The target was a bacterial four helix bundle protein.

Target sequence: MVKMDKSYKNLKIWQKADLVFDMVCEDIKNWPNDKVANSISYQVLDSTGSISANIAEGYGRGGPREFEQFLRYSRGSCAETDNWLFKAQKRNFITDSRYKSYEKLMEELNIKESTK

Starting nanobody (VHH), numbered sequentially along the chain: EVQLVESGGGLVQPGGSLRLSCAASGRRVLLLVMAWFRQAPGQEREFVAGIRLVDGSTLYADSVRGRFTNSRDNSKNTLYLQMNSLRAEDTAVYYCAALDVYVDDIPTSPSDFQYWGQGTLVTVSS

The predicted pose of the binder on its target:
Amino acid sequence: MVKMDKSYKNLKIWQKADLVFDMVCEDIKNWPNDKVANSISYQVLDSTGSISANIAEGYGRGGPREFEQFLRYSRGSCAETDNWLFKAQKRNFITDSRYKSYEKLMEELNIKESTK
Amino acid sequence: EVQLVESGGGLVQPGGSLRLSCAASGRRVLLLVMAWFRQAPGQEREFVAGIRLVDGSTLYADSVRGRFTNSRDNSKNTLYLQMNSLRAEDTAVYYCAALDVYVDDIPTSPSDFQYWGQGTLVTVSS
């Protein structure tokens, strides 16, 4: 049997992305049950989940060039996540200080995911 | 509202060990820094130990370094303080404190923390 390599969980960037997802999961539990909040919550869960998922997929494909490409996808998902979190902040679904925390975490992800 | 509840305090002899627990409940928010403070009678609350969730980094007051260990159980949303080699000077009410904002460095001032428990008494005496 082929054993799946789970070593992507040791990557610091994956762990940070996983934390951002967990933060979103807990935050949305406090949001109102209406069309706007539900729409934003669905979108931000999807985009935040893609941050860590792209890191894991890039790692699993096993080549440095492929890893770089999936890190670029992950950075794109960070931008989309910021878009949705900003909309949530403007509607007071999350506090200004919480939004700044997300912003800082995703900025750190973008730096570490960039190749040079 | 986030609620923090400490437990595990008690009476222990010098040189003994004790394990404190802090459970978070109430309003759902992922806590990004958790810390222990202590307050002896007539004293101000002083920082003991802190842990940052994002990378598990820890900070200890000089007086407890090497004797106390902070740890966290993600599955139970619980913070622990393992206190070894206890001294009479460690006698205090121990408070759990938390933040839901991301910070670069673990704060050590009580005014930097948003949420507080009610405290658990630790007495080190023969």

All structures and effects of sequence changes were inferred from computational predictions, not measured.

In round 1, our calculations indicated that Leu31→Phe in the binder's CDR1 and Asp105→Glu in its CDR3 strongly favored complex formation. The starting nanobody could not be placed reliably on the target, and neither new residue made a steady contact, so the contacts did not explain the gain. This variant became the parent.

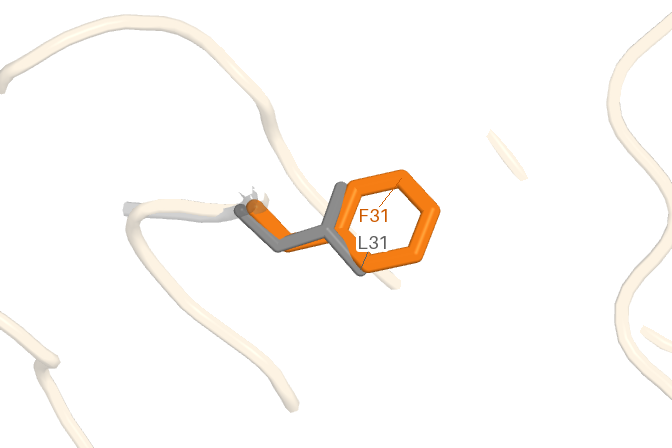
Leu31→Phe is shown with the old side chain gray and the new one orange; target residues, blue elsewhere, were too distant to draw. Throughout, dashed lines are the polar contacts of just the one model drawn; only those that persist from model to model count as bonds in the text.

Round 2 combined Val29→Thr and Leu32→Phe in CDR1 with Val103→Thr in CDR3, and the predicted effect on binding was favorable. Unlike valine, Thr29 engaged the target, hydrogen-bonding to Glu26 through both backbone and hydroxyl. Leu32 had rested on target Leu19 and Met23, whereas the larger Phe32 spanned Met23, Ser101 and Leu105. Thr103, like the valine before it, had no lasting contact. Binder Arg28 also switched its salt bridge from target Glu26 to Asp27 and settled against Arg98. The new CDR1 contacts plausibly supplied the gain, and all three replacements were kept.

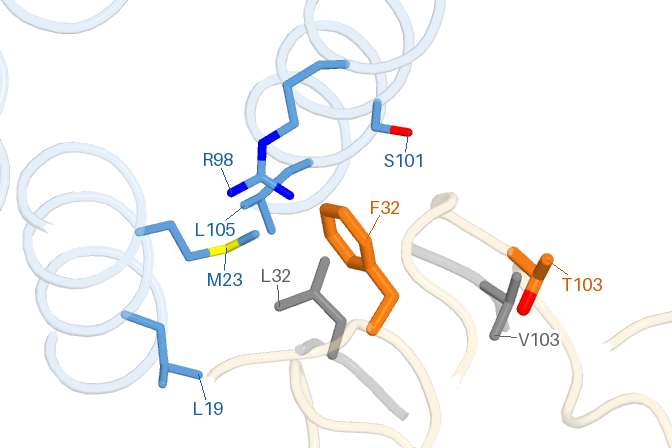
Leu32→Phe and Val103→Thr are shown with target Leu19, Met23, Ser101 and Leu105.

The round 3 variant, Arg27→Tyr in CDR1 with Val54→Asp in CDR2, had far lower predicted affinity than the parent and was dropped. Arg27 had leaned on target Asn30, and Val54 on Lys16, Leu105 and Glu108. No reliable complex emerged, perhaps because a carboxylate was poorly suited to a spot beside a leucine and a glutamate.

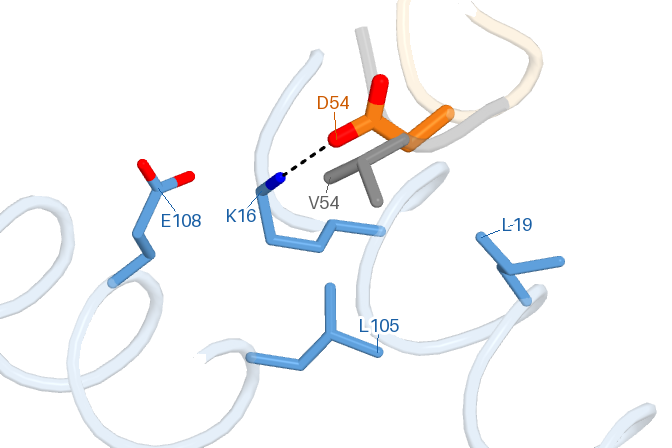
Val54→Asp is shown with target Lys16, Leu105 and Glu108.

In round 4, the calculations indicated that Leu30→Ile in CDR1 and Leu53→Arg in CDR2 favored complex formation. Ile30 still lay against target Asp22 and Glu26, but in this model lacked leucine's Met23 contact and backbone hydrogen bond to Glu26. Arg53, whose long stem can pack much like leucine, stayed on target Leu19. The contacts offered no clear reason for the gain. Both replacements were carried forward.

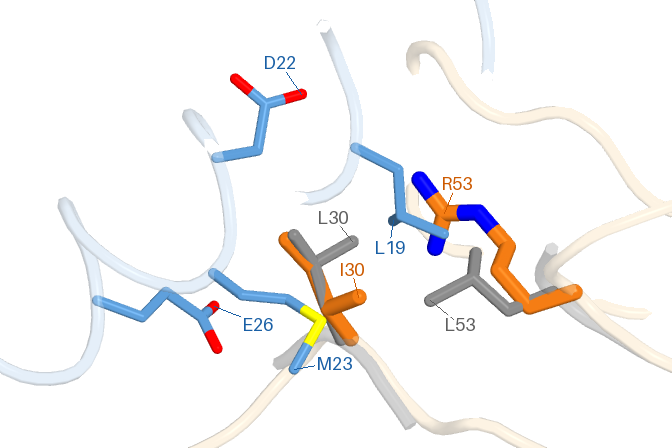
Leu30→Ile and Leu53→Arg are shown with target Leu19, Asp22, Met23 and Glu26.

For Val33→Ala in CDR1 and Ile106→Val in CDR3, in round 5, the predicted effect on binding was favorable. Neither position touched the target consistently before or after, so the smaller side chains may have acted indirectly, through loop shape. Both entered the parent, in whose model Ile30 had the Met23 contact and the backbone bond to Glu26.

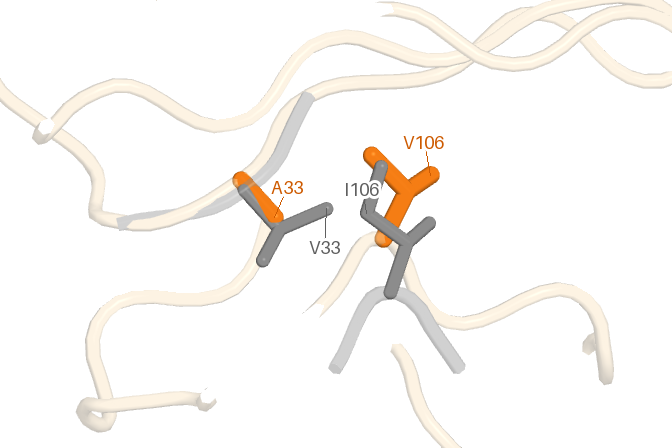
Val33→Ala and Ile106→Val are shown, with no target residue near enough to draw.

Round 6's variant, Phe32→Tyr with Tyr102→Met in CDR3, fell far below the parent in predicted affinity. Tyr32 lost phenylalanine's contact with target Leu105. Met102 preserved the packing on target Ser101, Lys104 and Leu105 and the backbone bond to Ser101, but had no hydroxyl to hydrogen-bond with Glu108 as tyrosine had. New salt bridges, from binder Asp100 and Asp104 to target Arg98 and Lys104 respectively, apparently did not compensate.

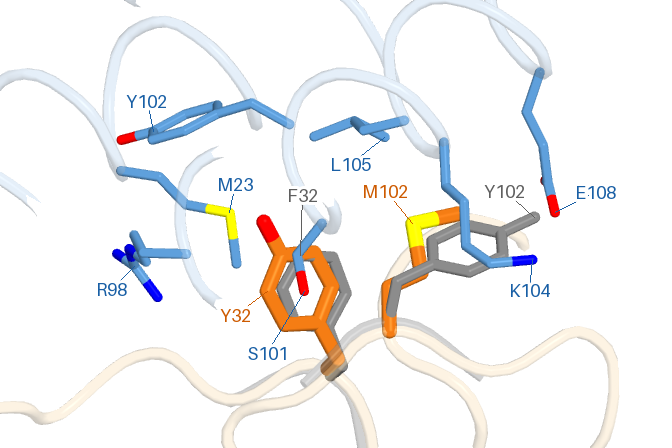
Phe32→Tyr and Tyr102→Met are shown with target Met23, Ser101, Leu105 and Glu108.

In round 7, our calculations indicated that Arg27→Thr with Phe32→Tyr was roughly neutral toward complex formation, and the parent was retained. Thr27 only grazed target Glu26 and Asn30. Tyr32 held all of phenylalanine's contacts and added a hydrogen bond to the backbone of target Ser101. This tolerance suggested Met102 as the likelier problem in round 6.

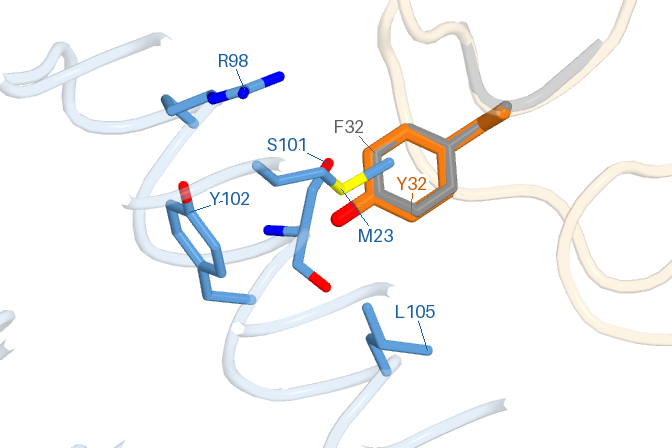
Phe32→Tyr is shown with target Met23, Ser101 and Leu105.

Round 8 paired Arg52→Lys and Val54→Arg in CDR2, with a strongly unfavorable predicted effect on binding. In the parent, Arg52 formed a salt bridge with target Glu108; the variant had no dependable placement. The shorter lysine may have reached Glu108 poorly, or Arg54 may have been too bulky and too positive beside target Lys16.

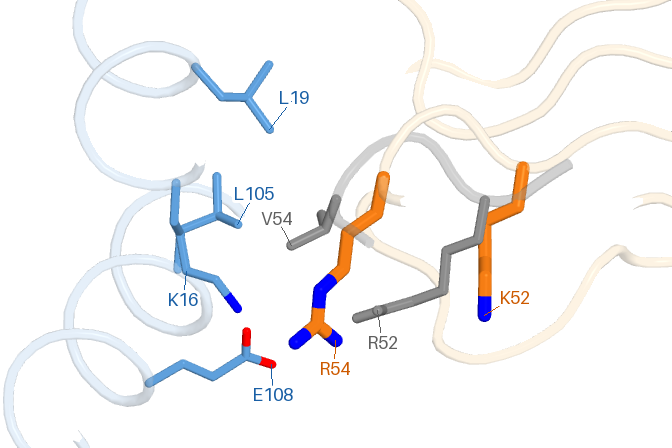
Arg52→Lys and Val54→Arg are shown with target Lys16, Leu105 and Glu108.

With Arg27→Ser, Ile30→Tyr and the CDR3 replacement Asp100→Glu, the round 9 variant had much lower predicted affinity than the parent. Its position on the target was uncertain. Asp100 had only brushed target Arg98 and Ser101, whereas Ile30 had sat against Asp22, Met23 and Glu26, so crowding by the tyrosine ring was one possible cause.

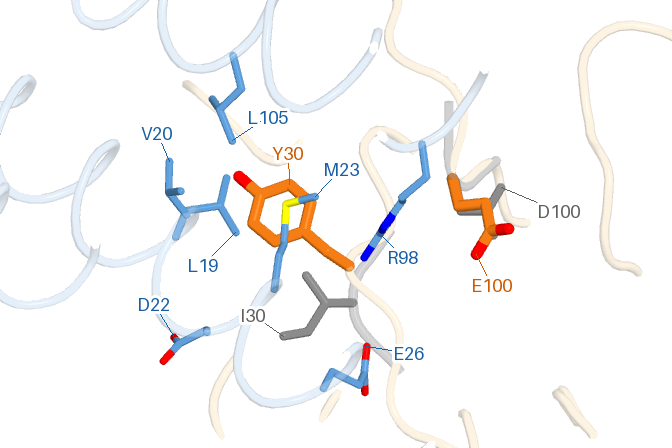
Ile30→Tyr and Asp100→Glu are overlaid on the parent's pose, with target Asp22, Met23, Glu26 and Arg98.

In round 10, the calculations indicated that Arg27→Val and Thr29→Ser disfavored complex formation. Val27 gave up target Asn30 and scarcely reached Glu26. Ser29 kept the backbone bond to Glu26 but lost the side-chain bond, and binder Phe32 slipped off target Leu105. Threonine's methyl group may have helped orient its hydroxyl.

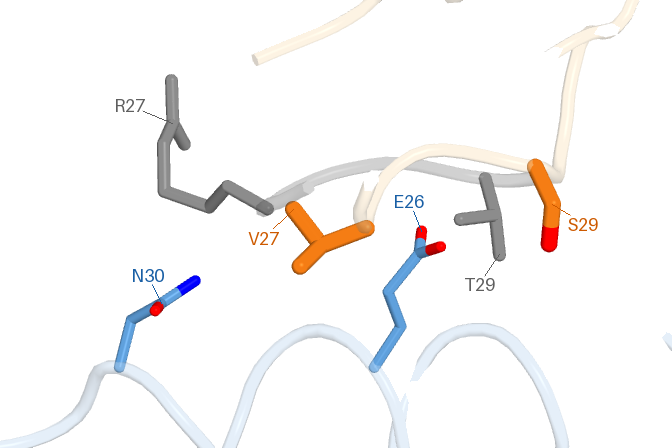
Arg27→Val and Thr29→Ser are shown with target Glu26 and Asn30.

For Arg52→His and Tyr102→Trp, in round 11, the computed effect on binding was strongly unfavorable. His52 made no stable contact, removing the salt bridge to target Glu108, and Trp102 packed against that glutamate without tyrosine's hydrogen bond. Binder Val54 also left Glu108, and Phe32 left target Leu105. Depriving the carboxylate of both polar partners probably contributed.

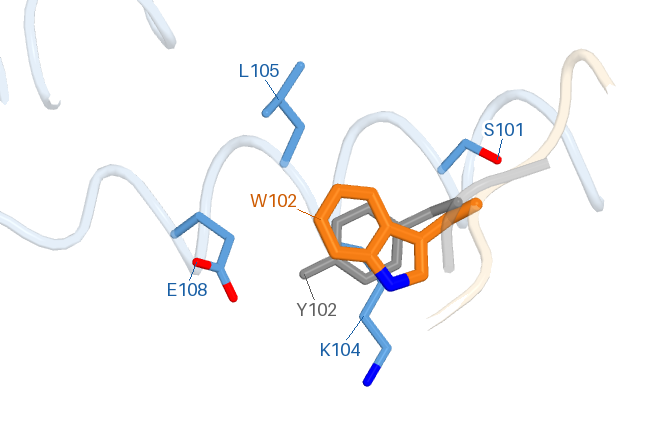
Tyr102→Trp is shown with target Ser101, Lys104, Leu105 and Glu108.

The round 12 variant, Ile30→Leu with Val54→Tyr, had far lower modelled affinity than the parent. Tyr54 abandoned target Leu105 and Glu108 to lie along Lys12, Gln15, Lys16 and Leu19, while Leu30 traded packing on Glu26 for Leu19. The binder also lost Arg52's salt bridge, Thr29's side-chain bond and Phe32's hold on Leu105. Since earlier parents had accommodated Leu30, the large ring at 54 seemed the likelier source of this shift.

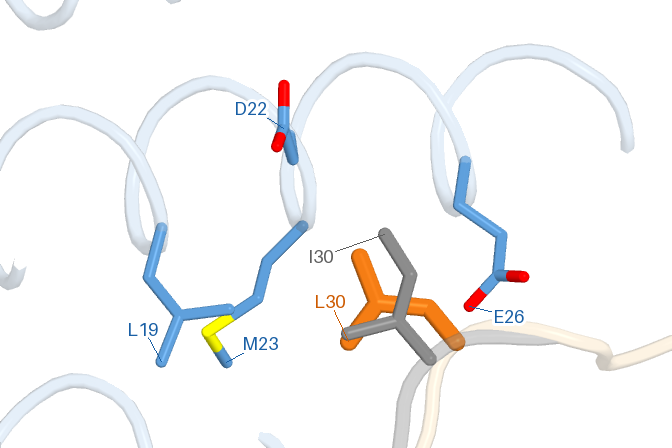
Ile30→Leu is shown with target Leu19, Asp22, Met23 and Glu26.

In round 13, our calculations indicated that Arg27→Trp and Arg28→Thr disfavored complex formation. Trp27 left target Asn30 and merely skimmed the surface. Thr28 hydrogen-bonded to target Glu26 but could not replace arginine's salt bridge to Asp27. Glu26 meanwhile lost its bonds to the binder's Thr29 side chain and Ile30 backbone, apparently a poor exchange.

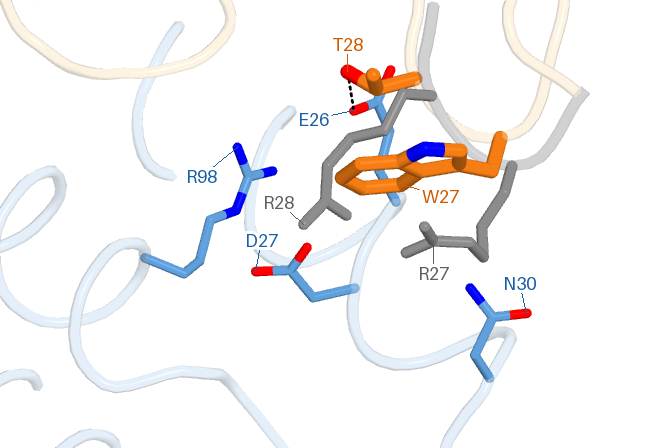
Arg27→Trp and Arg28→Thr are shown with target Glu26, Asp27, Asn30 and Arg98.

Round 14 brought Arg28→Lys and Val54→His, whose predicted effect on binding was strongly unfavorable. Lys28 lost the bridge to target Asp27 yet stayed near the positive Arg98. His54 touched target Leu105 and made a backbone hydrogen bond to Lys16, but no longer met Glu108, which also lost its bridge to binder Arg52. These losses seemingly outweighed a new bridge from binder Asp100 to Arg98.

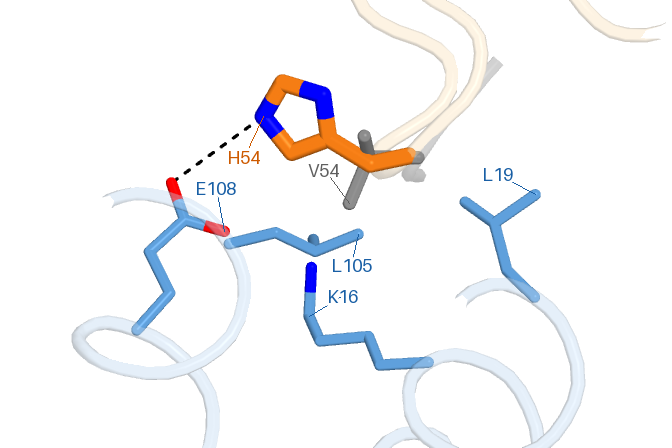
Val54→His is shown with target Lys16, Leu105 and Glu108.

Carrying Phe32→Trp and Arg53→Glu, the round 15 variant was far below the parent in predicted affinity. It could not be positioned with confidence. Tryptophan may have overfilled the space among target Met23, Ser101 and Leu105, or glutamate may have suited Leu19 less well than leucine or arginine had.

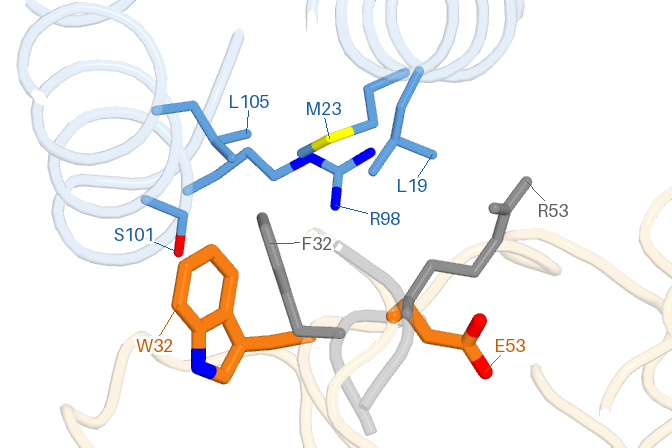
Phe32→Trp and Arg53→Glu are shown with target Leu19, Met23, Ser101 and Leu105.

In round 16, the calculations indicated that Val101→Thr and Tyr102→Glu in CDR3 strongly disfavored complex formation. No trustworthy arrangement was found. Val101 had only lightly touched target Ser97 and Ser101, so the more plausible cause was Glu102, which removed a well-packed ring and would have put negative charge near target Glu108.

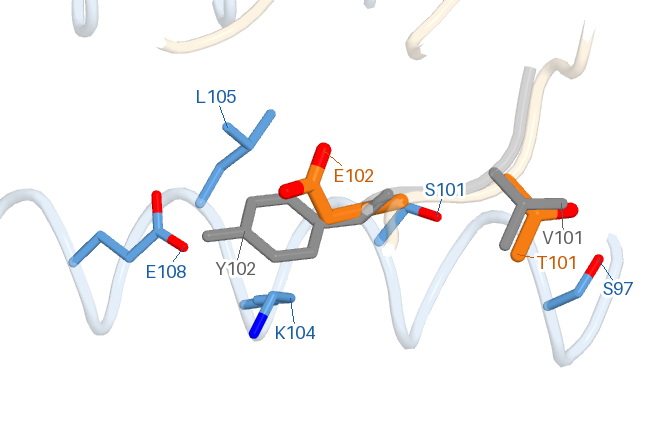
Val101→Thr and Tyr102→Glu are shown with target Ser97, Ser101, Leu105 and Glu108.

For Ile30→Glu and Tyr102→Trp, in round 17, the expected effect on binding was strongly unfavorable. Glu30 retained the backbone bond to target Glu26 but brought its charge close to Asp22, where isoleucine had packed. Trp102 again packed without hydrogen-bonding to target Glu108. Repulsion, the missing bond or both could have been responsible.

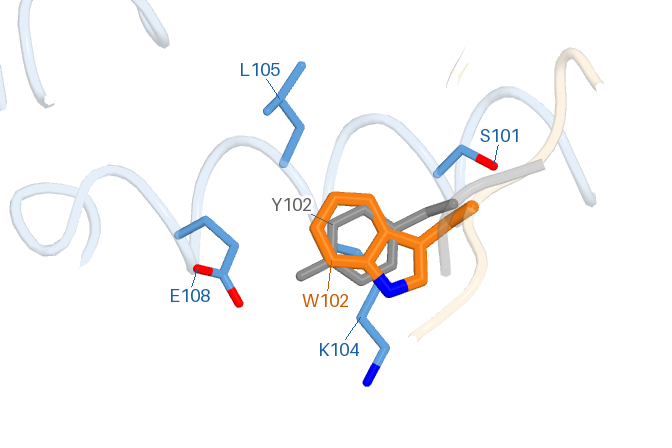
Tyr102→Trp is shown with target Ser101, Lys104, Leu105 and Glu108.

The round 18 variant, Arg28→Lys with Ile30→Arg, had much lower predicted affinity than the parent. It yielded no reliable complex. Lys28 had already failed to bridge to target Asp27 in round 14, and Arg30, although opposite in charge to Asp22 and Glu26, may have been too long for isoleucine's place.

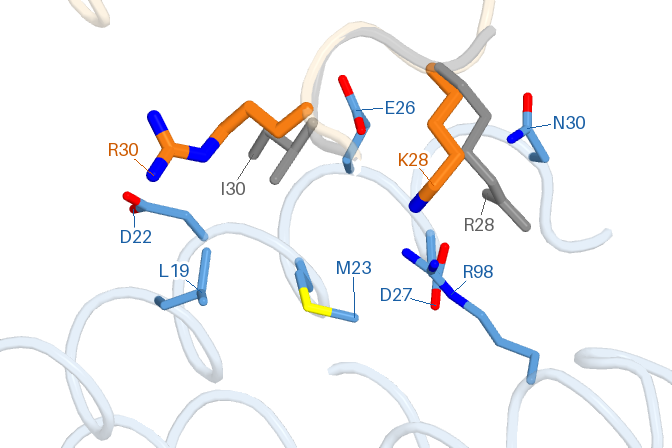
Arg28→Lys and Ile30→Arg are overlaid on the parent's pose, with target Asp22, Glu26, Asp27 and Arg98.

The best design was the parent from round 5, which had a confidently modelled interface and was predicted to bind far better than the start. It carried Val29→Thr, Leu30→Ile, Leu31→Phe, Leu32→Phe, Val33→Ala, Leu53→Arg, Val103→Thr, Asp105→Glu and Ile106→Val.

Final sequence: EVQLVESGGGLVQPGGSLRLSCAASGRRTIFFAMAWFRQAPGQEREFVAGIRRVDGSTLYADSVRGRFTNSRDNSKNTLYLQMNSLRAEDTAVYYCAALDVYTDEVPTSPSDFQYWGQGTLVTVSS

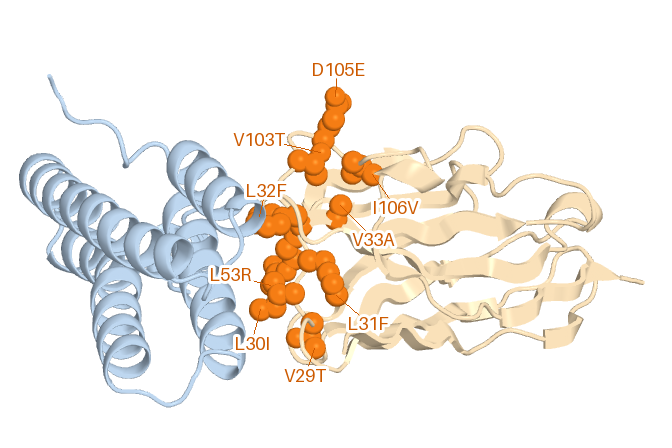
The final complex is shown with the target pale blue, the binder pale orange and side chains differing from the start as orange spheres.

Although no replacement was tested alone, the predictions favored a binder that covered the target's helical face around Leu19, Met23 and Leu105 and gave polar partners to the nearby acids. In CDR1, that meant arginine at 28 for target Asp27, threonine at 29 for Glu26, a branched hydrophobic residue at 30, and phenylalanine or possibly tyrosine at 32. Target Glu108 was best served by the binder's Arg52 and Tyr102 together, with a small, nonpolar valine at 54 and a long aliphatic stem at 53 on Leu19. Binder position 27 tolerated threonine, and some gains came from residues without steady target contacts. The predictions argued against bulky or charged residues at binder positions 30 and 54, tryptophan at 32, glutamate at 53, shorter substitutes for Arg28 or Arg52, and any residue at 102 that gave up the hydrogen bond to target Glu108.